The target is a phosphoesterase from Archaeoglobales.

Target sequence: MRFAVVSDTHDNLSAVKELADALSKEKLDFVVHAGDVIAPFTLKEFERLGVKLYIAFGNNDGERRILTQIAERNSWEIGDIVEFPGGVVYHGTDKRVLEVLKKLETLVVFGHTHEVLKEKNLLNPGEVCGYLTGKRTYAIVEDGEISILEL

Starting minibinder sequence: MTEEDILSHMNDEQRARFLNKSEGWREFALDEFRKYGTSLDELYEAYKENPAQFNEFHGVPDLGADDVLSFDEFIDLMIAQ

Computed backbone of the complex, before any changes:
């Protein structure tokens, strides 16, 4: 099973287009977005990938009605905490919720901090937008192996 | 439709919000809007002709019957994406 993990795309549609181009060259079973999508246009751009998305709402996702409509028309999953094949995704806004989730015996994907983290069962792919760190990153997970890639 | 064209049909608040978006976002928006015509007026007419389509593809509320959002309300929603 091979999937991409992305987070914190914000309104950087130029970075989103670069990401979608990179992911379109991969044979992915699905994509996980750990939240702070912010711009619904980001989800519209991901439609061209032709794979299912699992999306967590971030603390800055204010257009939730529009985000949900896009997800529903594509049969994607979206919510505050979302299960996907091989794990669970939560944005990480509430540190105590994340601490409870990390006790699970499954991969826990999060975002929010914009910093890459690979620790035990936790994965943060870093930020796609590059606004906080200057690096634009995402992850590919294949059969439990995690690779961090830079745009 | 050019960025100058759409800005000229916006009120001051809408113009400020649109210009506060990233360059990539503004380019994406122009490409989306161009699917419906050459101006914001034509975009609004397309919405009025098929509110269900705009609800499905852009999240604009479908008010039913002959009820439609005002031009300003509609543009506010289209630039909130």
């Amino acid at each position: 099973m091979r999937f991409a993990v992305v987070s914190d795309t914000h309104d950087n549609l130029s970075a989103v287009k670069e990401l979608a181009d990179a992911l379109s060259k991969e044979k992915l079973d699905f994509v996980v977005h750990a939240g702070d999508v912010i711009a619904p246009f980001t989800l519209k751009e991901f439609e061209r990938l032709g794979v299912k998305l699992y999306i967590a709402f971030g603390n800055n996702d204010g257009e939730r009605r529009i985000l949900t409509q896009i997800a529903e028309r594509n049969s994607w999953e979206i919510g505050d905490i979302v299960e996907f094949p091989g794990g669970v995704v939560y944005h990480g806004t509430d540190k105590r919720v994340l601490e409870v989730l990390k006790k699970l015996e499954t991969l826990v994907v999060f975002g929010h901090t914009h910093e890459v983290l690979k620790e035990k069962n936790l994965l943060n792919p870093g930020e796609v937008c590059g606004y906080l760190t200057g690096k634009r990153t995402y992850a590919i997970v294949e059969d439990g192996e995690i690779s961090i890639l830079e745009l | 439709m050019t960025e100058e064209d759409i800005l000229s049909h916006m009120n001051d608040e809408q113009r400020a919000r649109f210009l506060n978006k990233s360059e990539g976002w503004r380019e994406f928006a122009l490409d989306e809007f161009r699917k419906y015509g050459t101006s914001l007026d034509e975009l609004y007419e397309a919405y009025k002709e098929n509110p269900a389509q705009f609800n499905e593809f852009h999240g604009v509320p479908d008010l039913g019957a002959d009820d439609v959002l005002s031009f300003d309300e509609f543009i506010d929603l289209m630039i909130a994406q």

All structures and effects on binding described here are computed by a prediction model, and none is measured in the laboratory.

The binder mutation W25->F is predicted to diminish binding sharply. In helix 3, W25 rests against the target's L13 and F41, whereas the variant cannot be placed reliably on the target. Phenylalanine is still aromatic, but its smaller ring may cover this hydrophobic pair too poorly. The starting sequence remains the working design.

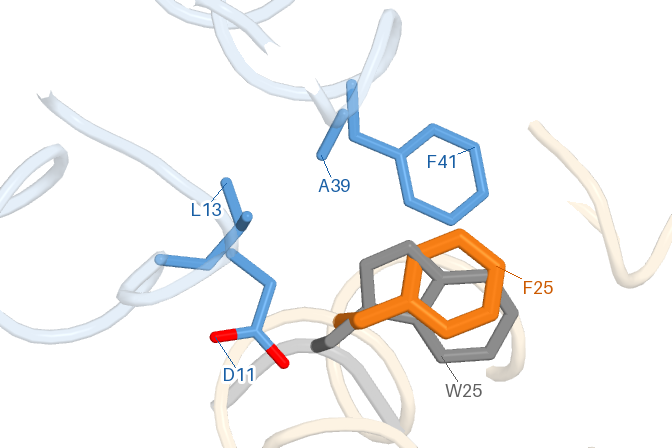
W25->F laid onto the earlier pose, with the old side chain gray, the new one orange and target residues D11, L13, A39 and F41 blue. These views use one predicted model apiece and draw its polar contacts as dashes; the discussion ignores those that don't recur across predictions.

With A29->M, predicted affinity decreases greatly. A29, one helical turn beyond W25, sets its methyl group against target F41, and with methionine the model finds no convincing complex. The helix probably lies too close to that ring to admit a long side chain. Alanine is kept.

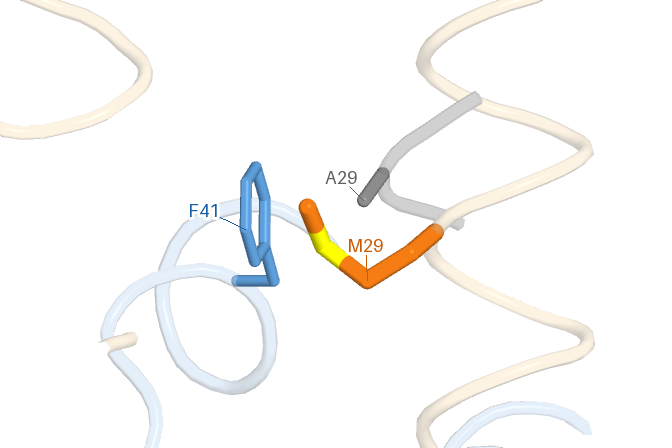
A29->M beside target F41.

The design carrying W25->V is far less likely to bind, by the model. Its position on the target is uncertain, and a short, branched valine presumably cannot span target L13 and F41 as the indole does. Together with the phenylalanine result, this suggests that hydrophobicity alone is insufficient here. W25 stays.

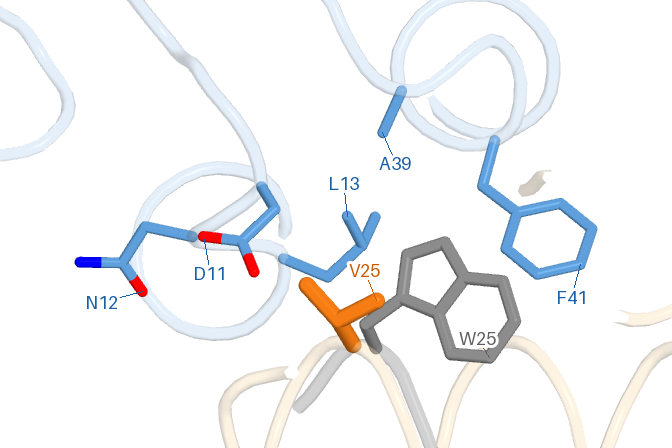
W25->V overlaid on the earlier pose, with target D11, N12, L13, A39 and F41.

G59->Q is predicted to boost binding. The loop glycine only grazes target I66 and Q69, while glutamine lies against Q69 and forms a backbone hydrogen bond with it. Backbone hydrogen bonds from binder N55 to target Q69 and from binder F57 to target K44 disappear, so the new contact may outweigh these losses in this setting. This becomes the working design.

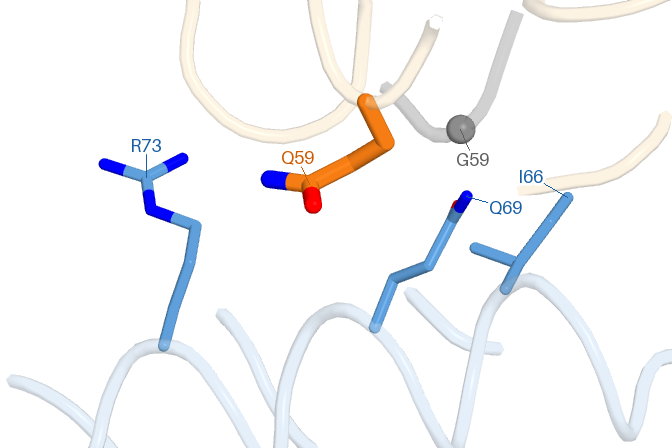
G59->Q with target I66, Q69 and R73.

F33->Y gives a predicted gain. In helix 3, F33 contacts target F41, but the tyrosine only brushes it. The added hydroxyl makes the ring more polar, yet no new bond to the target appears, and the contacts do not explain the result. Y33 joins Q59 in the working design.

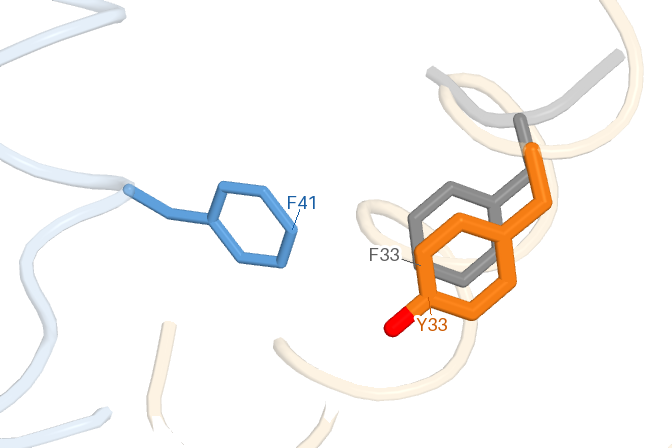
F33->Y next to target F41.

E56->D is predicted to impair binding severely. In helix 5, E56 lies along target K44 and forms salt bridges with target K44 and R73; the aspartate variant has no dependable placement. The charge is unchanged, so a side chain shorter by one methylene may lack the reach to join these basic residues. E56 is retained.

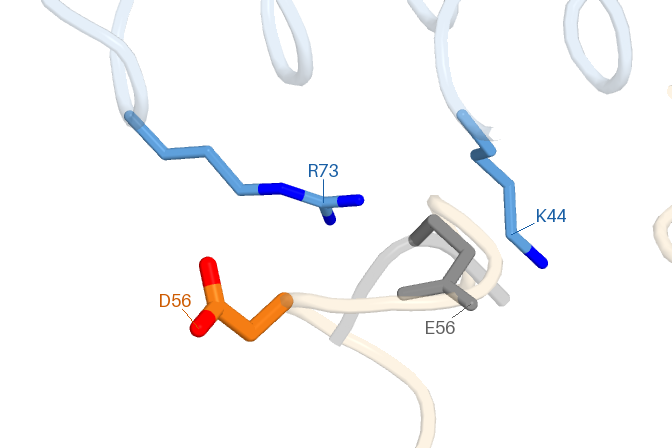
E56->D superimposed on the earlier pose, with target K44 and R73.

For Q59->E, the model predicts a large loss. Q59 rests on target Q69, and replacing its amide with a similarly sized carboxylate leaves the complex unresolved. Negative charge may be poorly tolerated at this loop position, perhaps because it is costly to shield from water. The mutation is discarded.

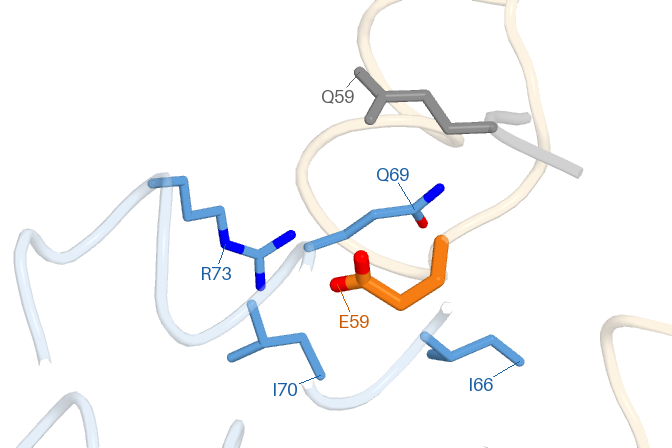
Q59->E on the earlier pose, with target I66, Q69, I70 and R73.

T38->K makes the design less likely to bind, by the model. Neither residue at this loop position contacts the target consistently, and binder Q59 even gains contact with target I70. The interface offers no clear explanation, and T38 stays.

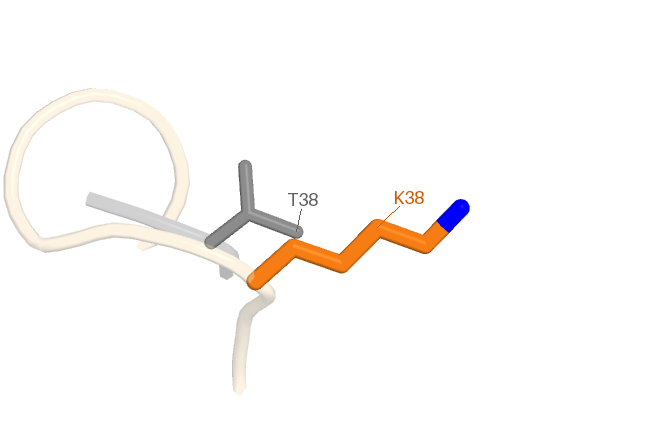
T38->K, with no target residue near enough to be drawn.

Combining S22->R and Q81->I greatly decreases predicted affinity. The loop residue S22 nestles against target D11, with hydrogen bonds involving the backbone of each. The binder's C-terminal Q81 lies against target F41, and their backbones share a hydrogen bond. No reliable complex emerges for the double mutant. Either change could disturb a closely fitted polar contact, but this design cannot separate them, and neither is kept.

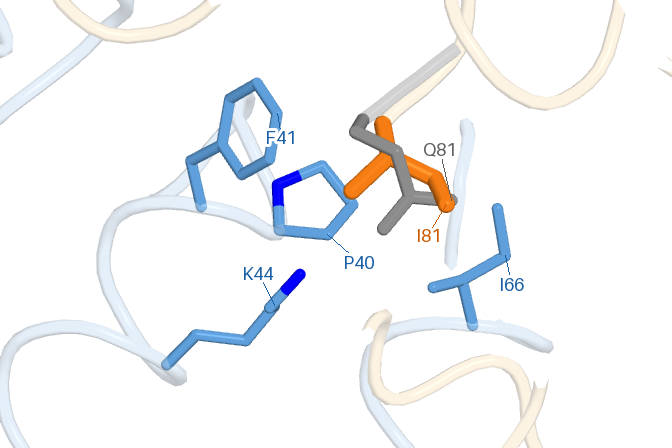
Q81->I from the double mutant, laid onto the earlier pose with target P40, F41, K44 and I66.

G24->W brings a large predicted loss. In helix 3, G24 makes only glancing contact with target L13 and S14, and the tryptophan variant has no well-defined binding mode. Sparse contact need not mean spare room: glycine may be what lets the helix approach so closely. G24 is retained.

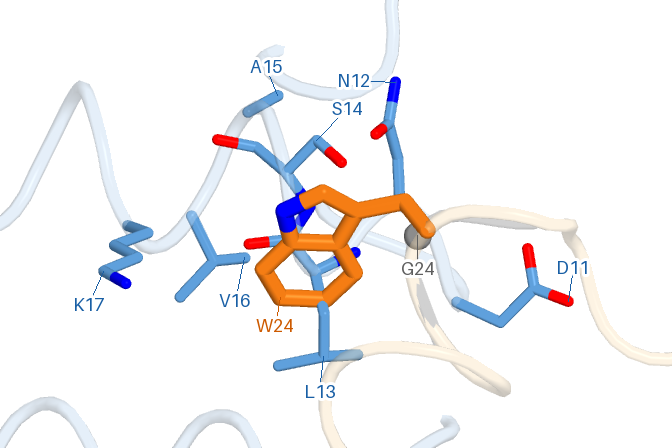
G24->W overlaid on the earlier pose, with target residues D11 through K17.

Q59->D is predicted to diminish binding strongly. Glutamine's contact with target Q69 gives way to an uncertain arrangement of the two proteins. Both acidic residues fare poorly despite the nearby target R73, which points to charge more than length as the difficulty. The working design is unchanged.

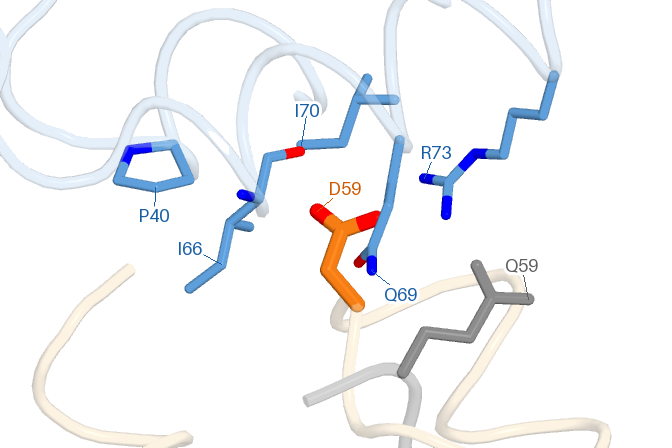
Q59->D on the earlier pose, with target P40, I66, Q69, I70 and R73.

On its own, Q81->I leaves the design far less likely to bind, by the model. Where glutamine holds the C-terminus against target F41, isoleucine yields no trustworthy complex, perhaps because it fits poorly around the backbone hydrogen bond. This mutation could account for the earlier paired result, so the effect of S22->R remains unknown. Q81 stays.

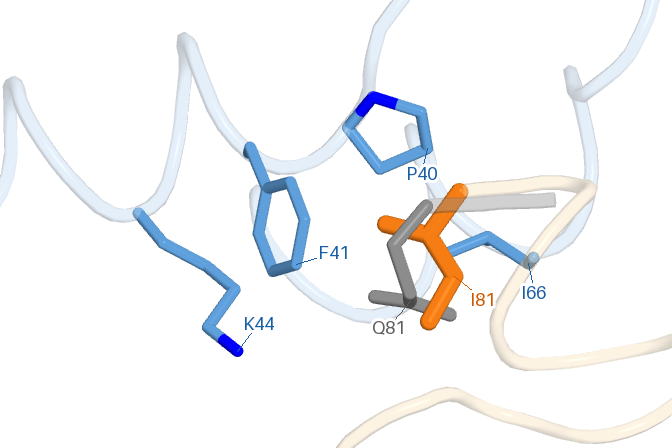
Q81->I alone, superimposed on the earlier pose with target P40, F41, K44 and I66.

With F28->A, predicted affinity decreases. From helix 3, F28 reaches target L13, F41 and E45, while alanine keeps only the L13 contact. The complex still forms in the model, suggesting that the ring adds useful buried surface but is less critical than binder W25. F28 is kept.

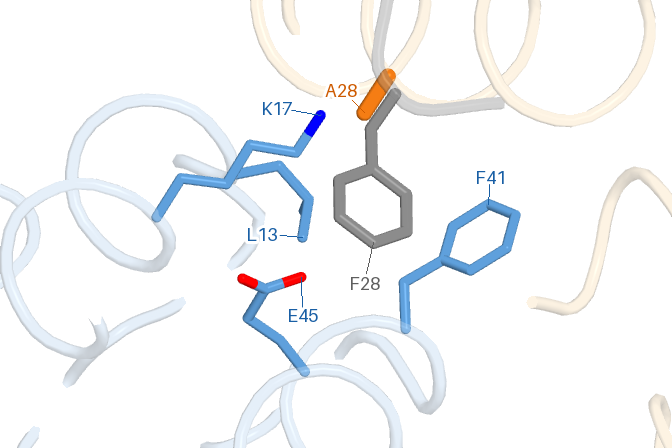
F28->A with target L13, K17, F41 and E45.

A29->V is predicted to impair binding greatly. Alanine fits against target F41, but the valine variant cannot be positioned with confidence. As with methionine, crowding is a plausible cause, and even a modest increase in size appears to be too much. The mutation is dropped.

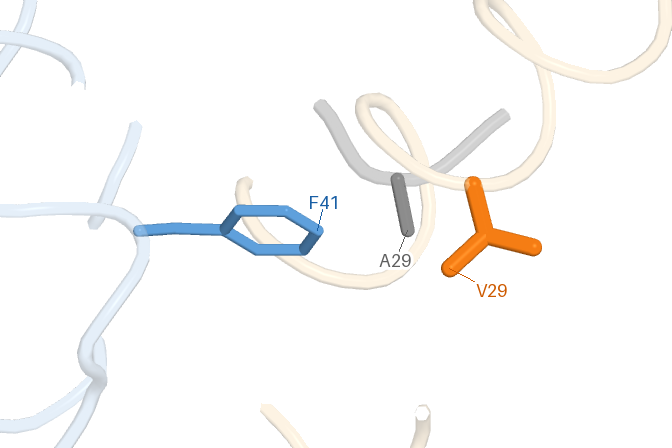
A29->V laid onto the earlier pose, beside target F41.

Q81->Y produces a steep predicted loss. The model no longer settles on a complex, leaving no evidence that tyrosine preserves glutamine's packing and backbone hydrogen bond with target F41. With both isoleucine and tyrosine disfavored, the terminus seems to suit a slender, flexible, polar side chain. Q81 remains.

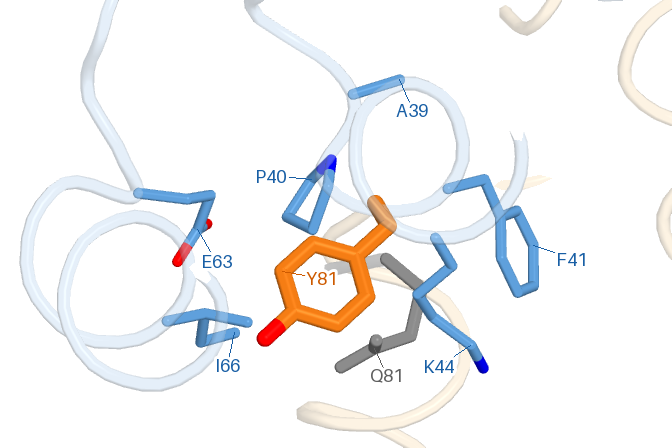
Q81->Y on the earlier pose, with target A39, P40, F41, K44, E63 and I66.

Together, D31->E and Q59->G leave predicted affinity about the same. In helix 3, D31 has no persistent target contact, whereas E31 forms a salt bridge with target K17. G59 gives up glutamine's packing against target Q69 and only skims that residue and its neighbors I66, I70 and R73. Binder F57 also gains a backbone hydrogen bond to target R73. The mutations may offset each other or each matter little, and neither is carried forward.

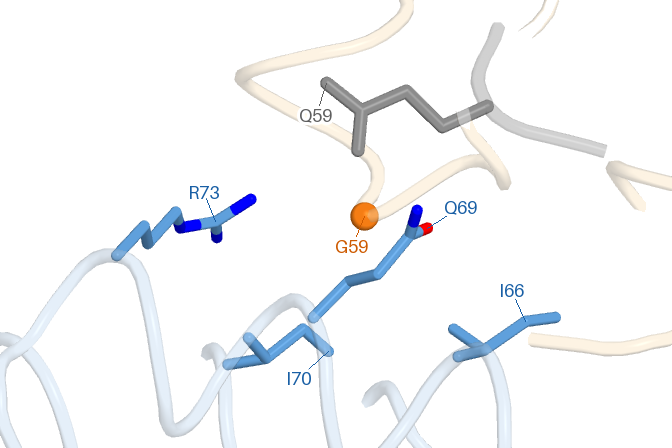
Q59->G, with the old binder laid onto the new pose and target I66, Q69, I70 and R73 drawn.

The pair L40->F and I79->L is predicted to improve binding. These positions, in binder helices 4 and 6, make no sustained contact with the target before or after. Elsewhere, binder F57 gains packing and a backbone hydrogen bond with target K44, and binder Q59 reaches target I70, while binder E32 loses its contact with target F41. Repacking within the binder may adjust how it presents its surface, though neither mutation can be credited alone. Both enter the working design.

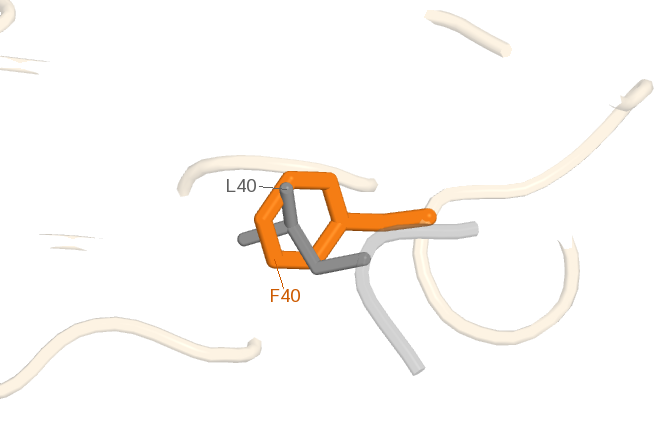
L40->F, with no target residue within drawing range.

With A80->N, the design is much less likely to bind, by the model. In helix 6, A80 lightly touches target P40, E63 and I66, and the asparagine variant lacks a credible placement. A larger polar group may crowd this partly hydrophobic spot, and asparagine also favors helices less than alanine does. A80 is retained.

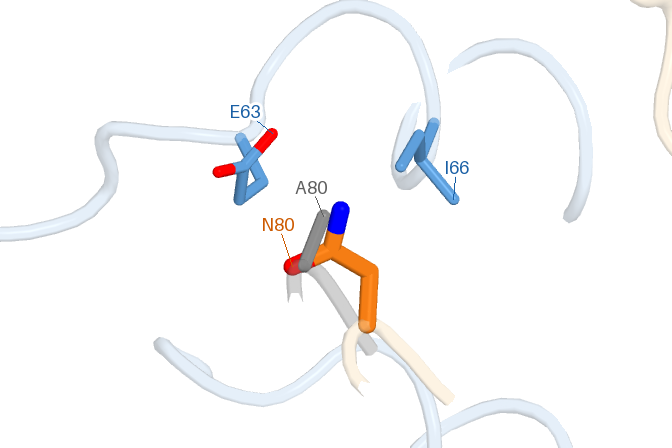
A80->N overlaid on the earlier pose, with target E63 and I66.

Q59->G, now made alone, increases predicted affinity. Q59 by this stage lies against target Q69, I70 and R73, whereas glycine makes only faint contact with these and with target I66. The reduced contact does not explain the result. Glycine's backbone freedom may suit the loop once Y33, F40 and L79 are present, although glutamine is preferred in the starting sequence. The reversion is kept.

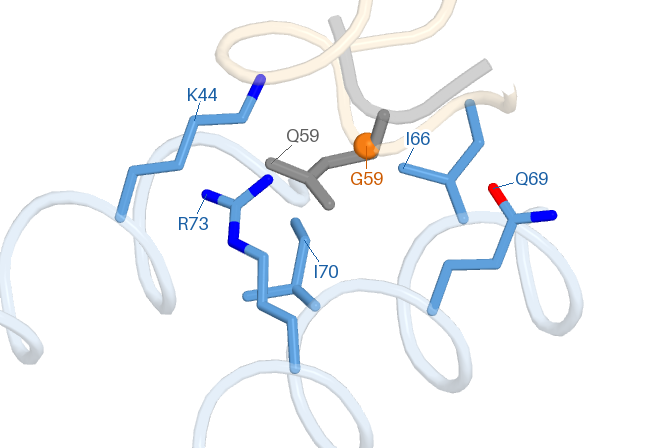
Q59->G with target K44, I66, Q69, I70 and R73.

This working design is the best overall and is predicted to bind far better than the starting one. It carries F33->Y, L40->F and I79->L, with position 59 back at glycine.

Final sequence: MTEEDILSHMNDEQRARFLNKSEGWREFALDEYRKYGTSFDELYEAYKENPAQFNEFHGVPDLGADDVLSFDEFIDLMLAQ

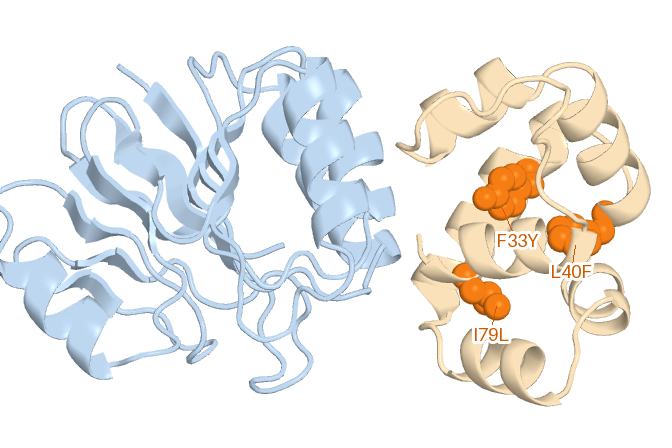
The whole final complex, with the target pale blue, the binder pale orange and the side chains that differ from the start shown as orange spheres.

For this target, the predictions favor a binder helix fitted closely over the hydrophobic target residues L13 and F41. On the binder, that means tryptophan at 25, a large ring such as phenylalanine at 28, and very small residues at 24 and 29. In the final complex, binder F28 also reaches target K17 and E45, and the acidic binder D31 forms a salt bridge with that lysine.

Around this patch, the modelled interface draws heavily on backbone hydrogen bonds. Binder S22 pairs with target D11, and binder E56, F57 and V60 with target R73, K44 and Q69, respectively. Binder F57 also lies against target F41 and K44, and binder P61 against target Q69. Binder Q81 bonds to both the backbone of target F41 and to target K44. The predictions favor keeping glutamine there, glutamate at 56 and an uncharged residue at 59, with glycine preferred in the final setting.

The binder changes to avoid, by the model, are shrinking W25 or F28, enlarging G24, A29 or A80, shortening E56, placing an acid at 59 or lysine at 38, and putting a bulky hydrophobic residue at 81. The lasting predicted gains come from positions with little or no target contact, which favors preserving the main contact residues while varying the structure that supports them.